# Side-chain replacements in a minibinder against a DNA repair methyltransferase

A binder at this site must cover exposed aromatic and aliphatic side chains while accommodating the charged residues and loop backbone around them. The target was methylated-DNA--[protein]-cysteine S-methyltransferase from Pseudomonadota, and the binder was a helical protein of 74 residues. All structures and outcomes described here were computed, and none came from an assay.

Target sequence: MPDTTTPTPAQQAVWSVVAAIPRGRVMTYAEVADRAGLGRAARMVSSALRTAPAHMELPWQRVINSQGKISFPKDSAAYIKQYELLLGEGVVFTNGRINLKVFMAEAVIDEQLWAGFFK

Starting binder: QPPLSKDEAINAVMRRLMGYVLDFLYLNFGEDEEAASSDEAIAAAYGGPDSPEARELRRLMREASEELERILNQ

The two are predicted to dock like this:
């Protein structure tokens, strides 16, 4: 099978940031963009998530919006799936929100440096 | 294209859905991330304004949501 289009540095940076989010922790879309070196370019995050190779099992469920919420309508199949995955990882929802002071992946900075250095 | 396992298919369609939703929110609320994260913005992605860009994104979100439902019901 011929190789697909070479990923851009921006795509690879987003993939690396998302892949580095530890189980049981979350990151916001804006923080993903910021850590990927894209400023506040949320569309770059969306492009990278959508275009990642189908067999690359990114922990997409660990990315949430800035209010600590899942960005799908409540009771949709998509909401339920993300909610179930996060609950299974030990993430707690209170009134539909994740407490970012508790669950934000602040240790990801060290893991990002390690991941980028070795990959 | 090689067959995906059920879990891989769910991962792929969810990433597409998240991407489309984020594109919609950025298109409509760009610089105001707090507004883009509100219940109102999320609801608007599924039934909001009629711009050509918004309609295409909602079409793609609908198609991906239907795909997700099929996979989950297998």
């Amino acid at each position: 099978m011929p190789d697909t289009t070479t990923p851009t540095p921006a795509q690879q940076a987003v993939w690396s940031v998302v892949a580095a989010i530890p189980r049981g922790r979350v990151m916001t879309y804006a923080e993903v963009a910021d850590r990927a070196g894209l400023g506040r370019a949320a569309r770059m995050v969306s492009s990278a998530l959508r275009t990642a190779p189908a067999h690359m099992e990114l922990p997409w469920q660990r990315v949430i919006n800035s209010q600590g919420k899942i960005s799908f309508p409540k009771d949709s199949a998509a909401y339920i799936k993300q909610y179930e995955l996060l609950l299974g990882e030990g993430v707690v929802f209170t009134n539909g929100r994740i407490n970012l002071k508790v669950f934000m992946a602040e240790a990801v900075i060290d893991e990002q440096l390690w991941a980028g250095f070795f990959k | 294209q090689p067959p995906l396992s059920k879990d891989e298919a769910i991962n792929a369609v969810m990433r597409r859905l998240m991407g489309y939703v984020l594109d919609f929110l950025y298109l409509n609320f760009g610089e105001d991330e707090e507004a883009a994260s509100s219940d109102e913005a999320i609801a608007a992605a599924y039934g909001g304004p009629d711009s050509p860009e918004a309609r295409e994104l909602r079409r793609l979100m609908r198609e991906a949501s239907e795909e997700l439902e099929r996979i989950l019901n297998q």

In the starting model, binder helix 1 ran across target Y29, W60 and F72, while helices 2 and 3 met the target loop from N65 to P73. Each variant was built from and compared with the current lead, initially this design. Replacements always refer to the binder.

## L4S/L68I/E69I

L4S/L68I/E69I was predicted to be deleterious. Binder L4, in the N-terminal loop, had packed against target A54 and H55, whereas serine only grazed target E57. In helix 4, I68 lost target A78 and barely reached A77, and I69 made no steady contact. Thinner packing at either end could explain the result.

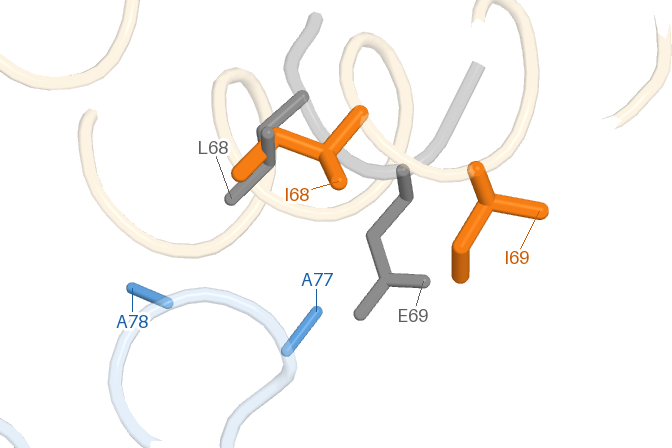
L68I/E69I beside target A77 and A78, with old side chains in gray, new ones in orange and target residues in blue. The close-ups each come from a single predicted structure, whose polar contacts are dashed; the text follows the consensus of the predictions, so the two can differ.

## N11E/L22E

N11E/L22E left predicted binding about unchanged, and the lead stayed. In helix 1, E11 still touched target W60 but lost the asparagine's packing on target E57 and its hydrogen bond to the L58 backbone. E22 kept the leucine's contacts with target Y29 and S46 and added A42 and R43.

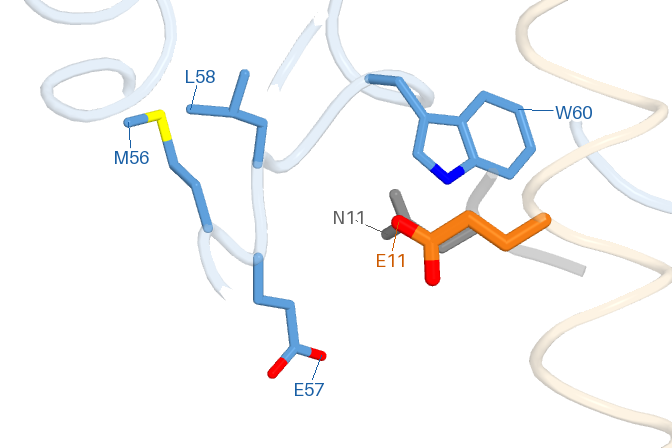
N11E with target M56, E57, L58 and W60.

## M18F/D39S/E69K

Computed binding went down with M18F/D39S/E69K. Binder M18, midway along helix 1, had lain among target Y29, W60, V63 and F72, and the rigid phenylalanine exchanged W60 for L49. In helix 3, D39S removed a salt bridge to target K69, while binder K69 merely brushed target A77. Either lost interaction might have been responsible.

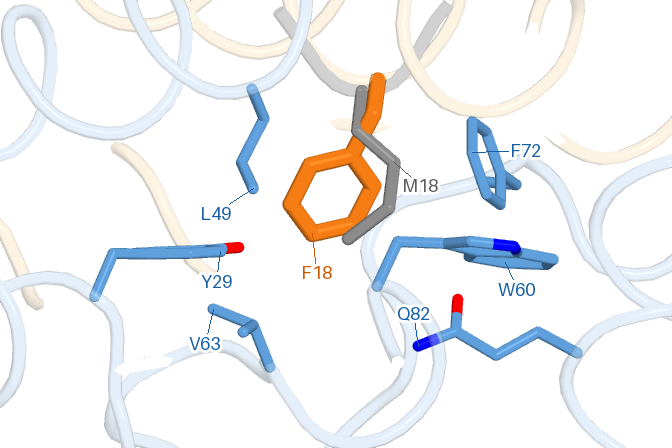
M18F among target Y29, L49, W60, V63 and F72.

## M18K

M18K alone ranked far lower, and no reliable pose was obtained. Lysine resembles methionine in length and flexibility, so the likely cost was burying a charge in a largely aromatic pocket.

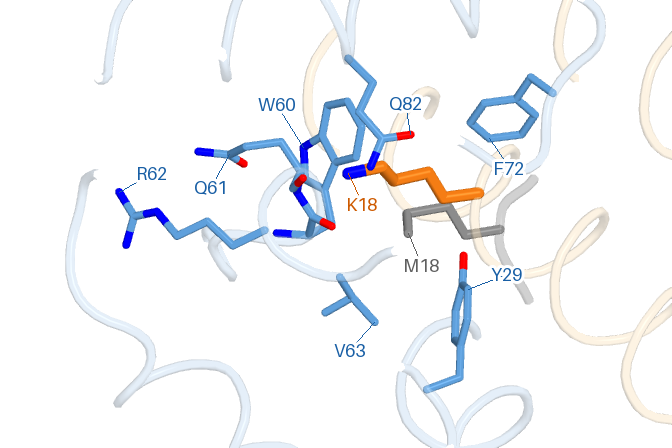
M18K superimposed on the lead's pose, with target Y29, W60, V63 and F72.

## R15I

R15I was predicted to be neutral and was not adopted. The helix 1 arginine had hydrogen-bonded to the backbone of target L49, A52, P53 and M56 while packing against L49, A52, L58 and W60. Isoleucine kept only the packing on L49 and W60, suggesting that aliphatic bulk could stand in for the polar network.

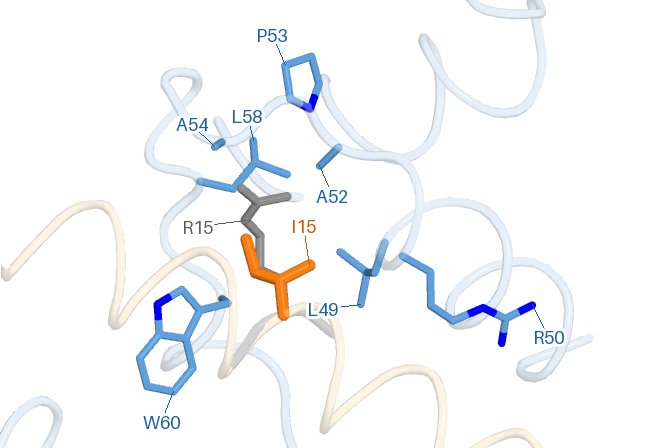
R15I with target L49, A52, P53, L58 and W60.

## L17P/I42L

Predicted binding was far weaker for L17P/I42L, which could not be placed with confidence. Binder L17 had rested on target F72, and I42, in helix 3, on target S71, F72 and P73. Proline lacks the amide hydrogen needed within a helix and probably disrupted helix 1, although it was not tested alone.

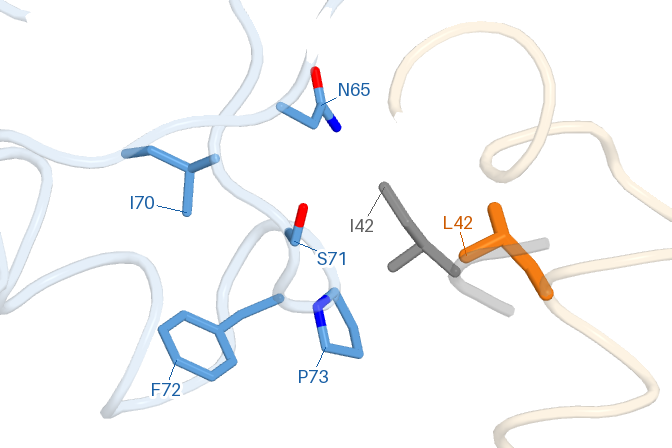
I42L overlaid on the lead's pose, near target S71, F72 and P73.

## L22E

On its own, L22E ranked higher and became the current lead. Glutamate packed against target Y29 and S46 just as leucine had, so its contacts did not explain the gain, though a polar tip may suit these hydroxyl-bearing neighbours. The earlier neutral pairing therefore suggested that N11E had cancelled the benefit.

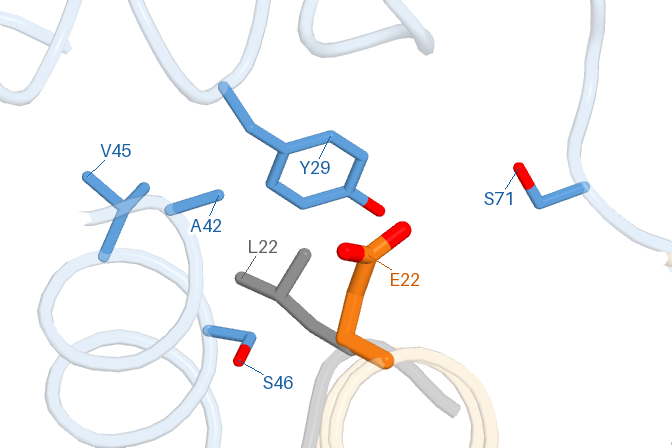
L22E with target Y29, A42 and S46.

## R15A

The predicted effect of R15A was negative. Alanine barely reached target L49 and R50, giving up both the arginine's backbone hydrogen bonds and its packing on target W60. Since isoleucine had been tolerated, lost bulk was the likelier cause.

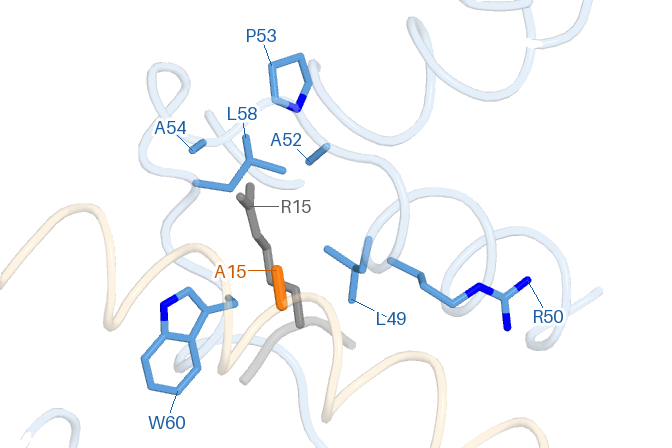
R15A with target L49, R50, P53 and W60.

## D7E/S37A

D7E/S37A made no appreciable predicted difference and was set aside. Neither acid at binder position 7 contacted the target steadily. In helix 2, A37 still packed against target N65 and Q67 but lost the serine's hydrogen bonds to N65 and S66, which thus appeared dispensable.

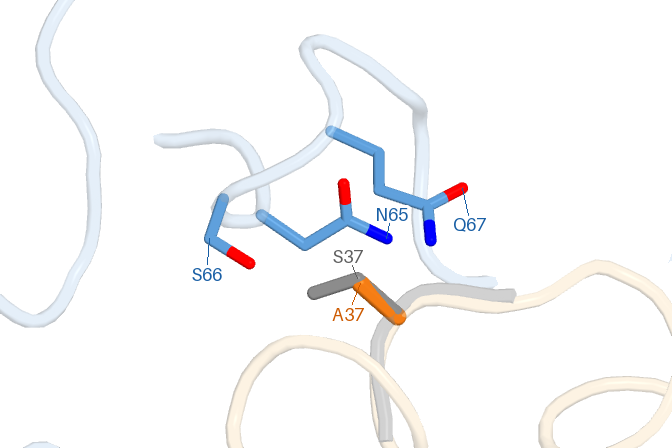
S37A beside target N65, S66 and Q67.

## L68M/E69G

L68M/E69G ranked lower. Methionine preserved the leucine's contacts with target A77 and A78, and glycine removed only a marginal contact with A77. These changes explained little, but glycine may have destabilized binder helix 4.

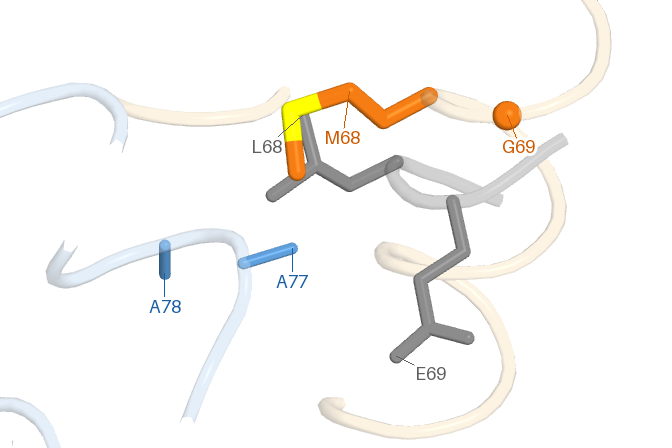
L68M/E69G facing target A77 and A78.

## E33D/I42T

Computed binding held level with E33D/I42T, leaving the lead in place. Binder position 33, in helix 2, kept its backbone hydrogen bond to target S66. Threonine, β-branched like isoleucine, still packed against target S71, F72 and P73.

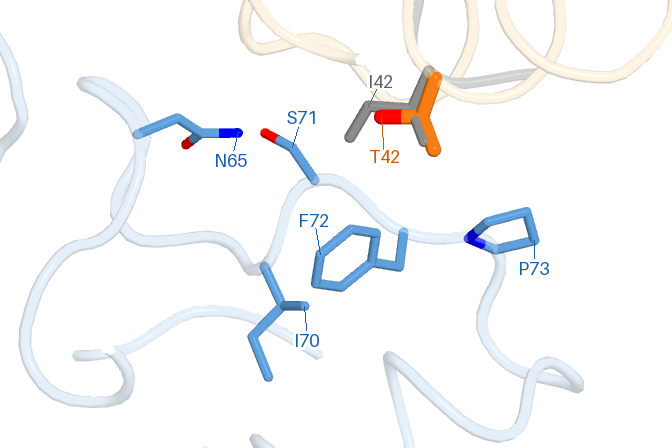
I42T against target S71, F72 and P73.

## R15A/Y20F

R15A/Y20F was predicted to be deleterious. A15 touched only target L49, while F20 packed against target R50 as the tyrosine had. R15A had already ranked lower alone and could account for the result.

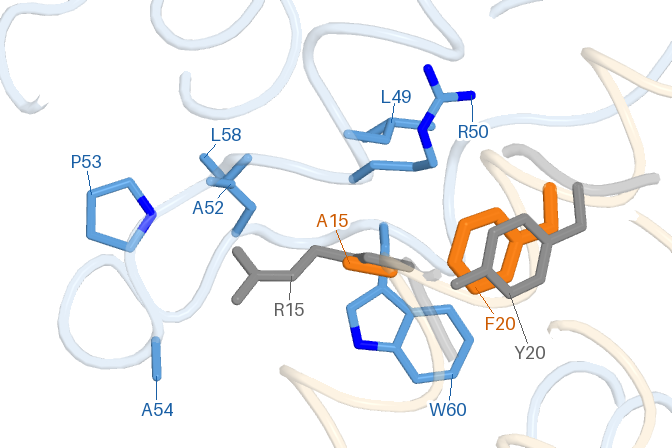
R15A/Y20F with target L49, R50, P53 and W60.

## E22R

Reversing the charge with E22R had a neutral predicted effect, and glutamate was retained. Arginine made the same contacts with target Y29 and S46. This argued against a specific ion pair and for a general preference for long polar side chains here.

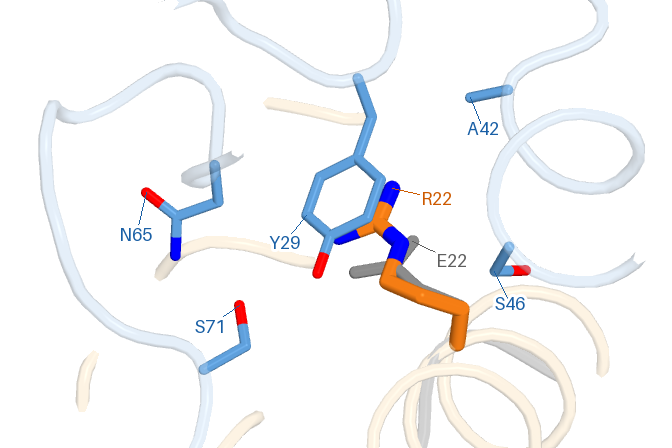
E22R with target Y29, S46 and S71.

## V21M/A44E/E69L

Predicted binding was stronger with V21M/A44E/E69L, which became the current lead. In helix 1, V21 had touched only target F72, whereas the longer methionine also covered S71 and P73. Binder L69 packed against target A77, which glutamate had only grazed, and position 44 in helix 3 remained without steady contact. Added nonpolar packing was a plausible cause, but no replacement was isolated.

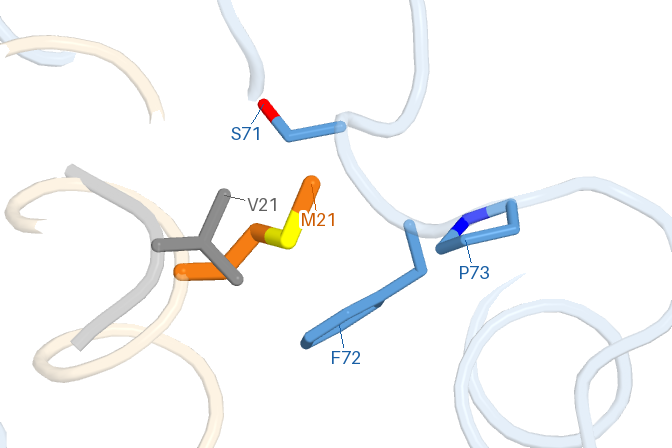
V21M against target S71, F72 and P73.

## R15K

R15K ranked about level with the lead and was not kept. Lysine lost target L49 but packed against A52, L58 and W60 and hydrogen-bonded to the P53 and M56 backbone. Its aliphatic stem and charged tip apparently reproduced enough of the arginine's role.

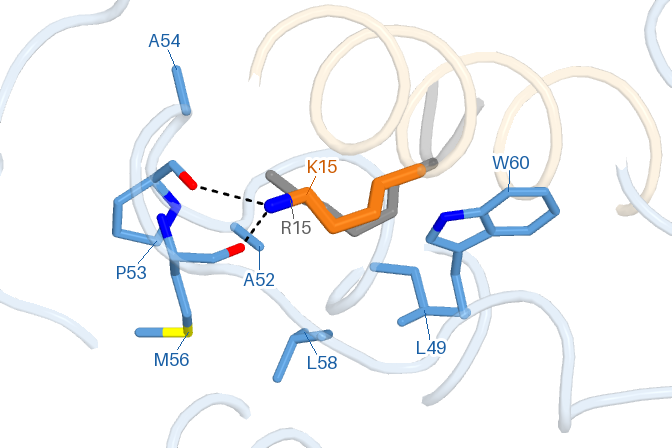
R15K with target A52, P53, M56, L58 and W60.

## N11Y/M21S/S37T

Computed binding fell sharply with N11Y/M21S/S37T, and no dependable pose emerged. Tyrosine may have crowded the asparagine's place between target E57, L58 and W60, while serine was probably too short to cover target S71 to P73. Threonine added a branch beside target N65 and Q67. Their separate effects could not be resolved.

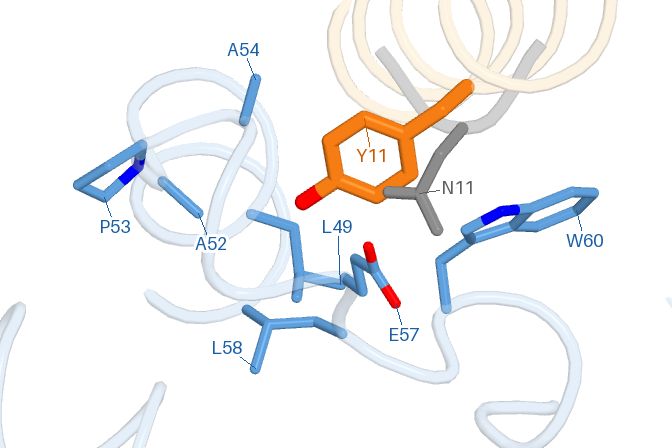
N11Y placed on the lead's pose, with target E57, L58 and W60.

## R15Q/S37N

R15Q/S37N weakened predicted binding. Glutamine kept packing on target L49 and W60, but of the arginine's backbone hydrogen bonds only that to L49 survived. N37 reproduced the serine's contacts with target N65, Q67 and K69. Suspicion therefore fell on Q15, which offered neither the reach of arginine nor the hydrophobicity of isoleucine.

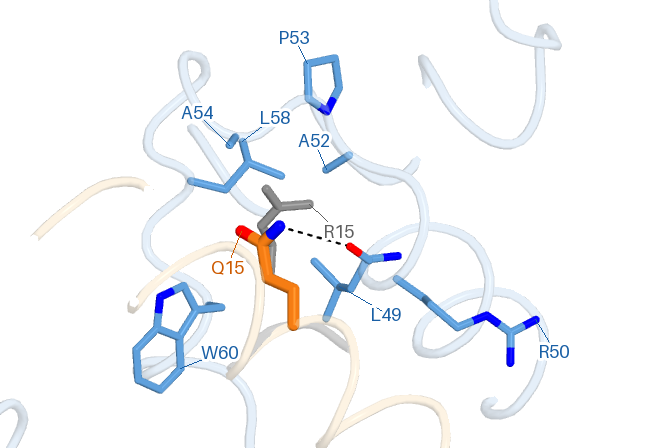
R15Q with target L49, A52, P53 and W60.

## R15F

R15F ranked lower. The ring packed against target L49, A52, L58 and W60, as arginine had, but could not hydrogen-bond to their backbone. Isoleucine had lacked such bonds without penalty in an earlier lead, so the rigid, flat shape may have been the difficulty.

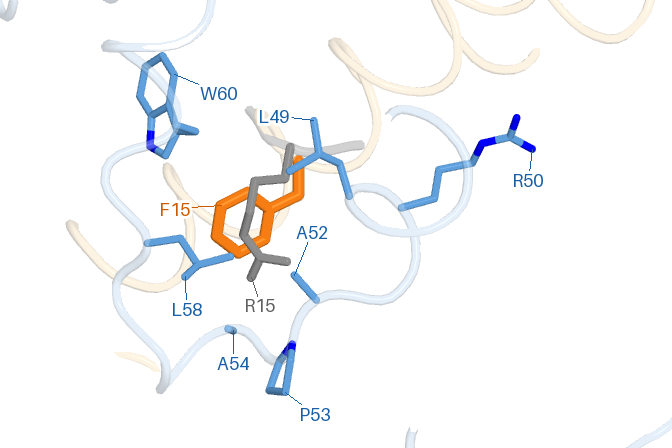
R15F with target L49, A52, L58 and W60.

## E22Q/Y46L

E22Q/Y46L was predicted to be beneficial and was carried forward. Glutamine stayed against target Y29 and S46, without the hydrogen bond to target S71 that glutamate had made in the lead. In helix 3, L46 packed against target P73, whereas the lead's tyrosine had no steady contact. This packing may have helped, although the replacements were not separated.

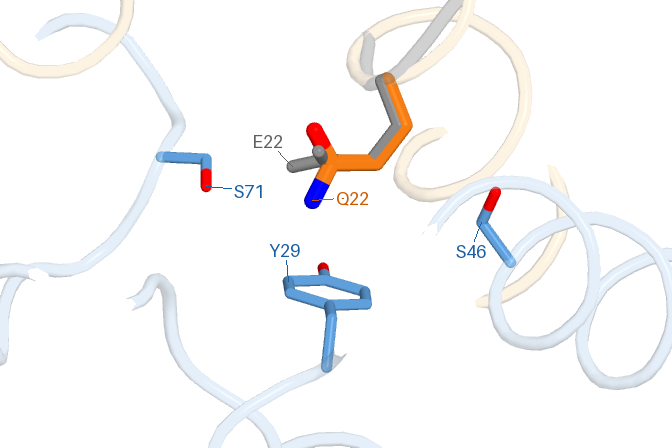
E22Q with target Y29, S46 and S71.

## The final design and the requirements of the site

The best design carried V21M/L22Q/A44E/Y46L/E69L. It ranked far higher than the start, and its interface was predicted with confidence.

Final binder: QPPLSKDEAINAVMRRLMGYMQDFLYLNFGEDEEAASSDEAIAEALGGPDSPEARELRRLMREASEELLRILNQ

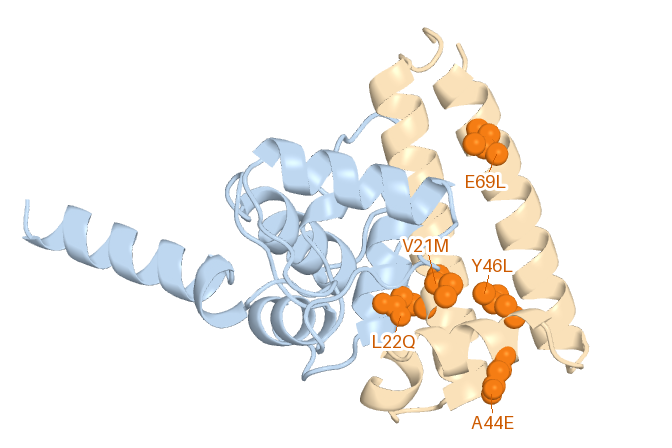
The final complex, with the target in pale blue, the binder in pale orange and side chains differing from the start as orange spheres.

The predictions favored a nonpolar face on binder helix 1, with M14, L17, M18 and M21 gathered around target F72 and methionine at position 18 also meeting target Y29 and W60. Binder position 15 was best served by arginine, lysine or isoleucine against target W60, and less well by alanine or phenylalanine. Position 22, beside target Y29 and S46, suited a long polar side chain, with no evident need for a particular charge.

Less certainly, because the evidence came from combined replacements, the predictions favored keeping binder N11 at the target L58 backbone and D39 beside target K69. They also favored leucines at binder positions 4, 46, 68 and 69, covering target A54, P73 and A77. Binder positions 7, 33, 37 and 42 tolerated modest changes. The clearest feature to avoid was lysine at position 18, and proline within helix 1, tyrosine at position 11 and serine at position 21 were also suspect, each having appeared in a variant with far weaker predicted binding.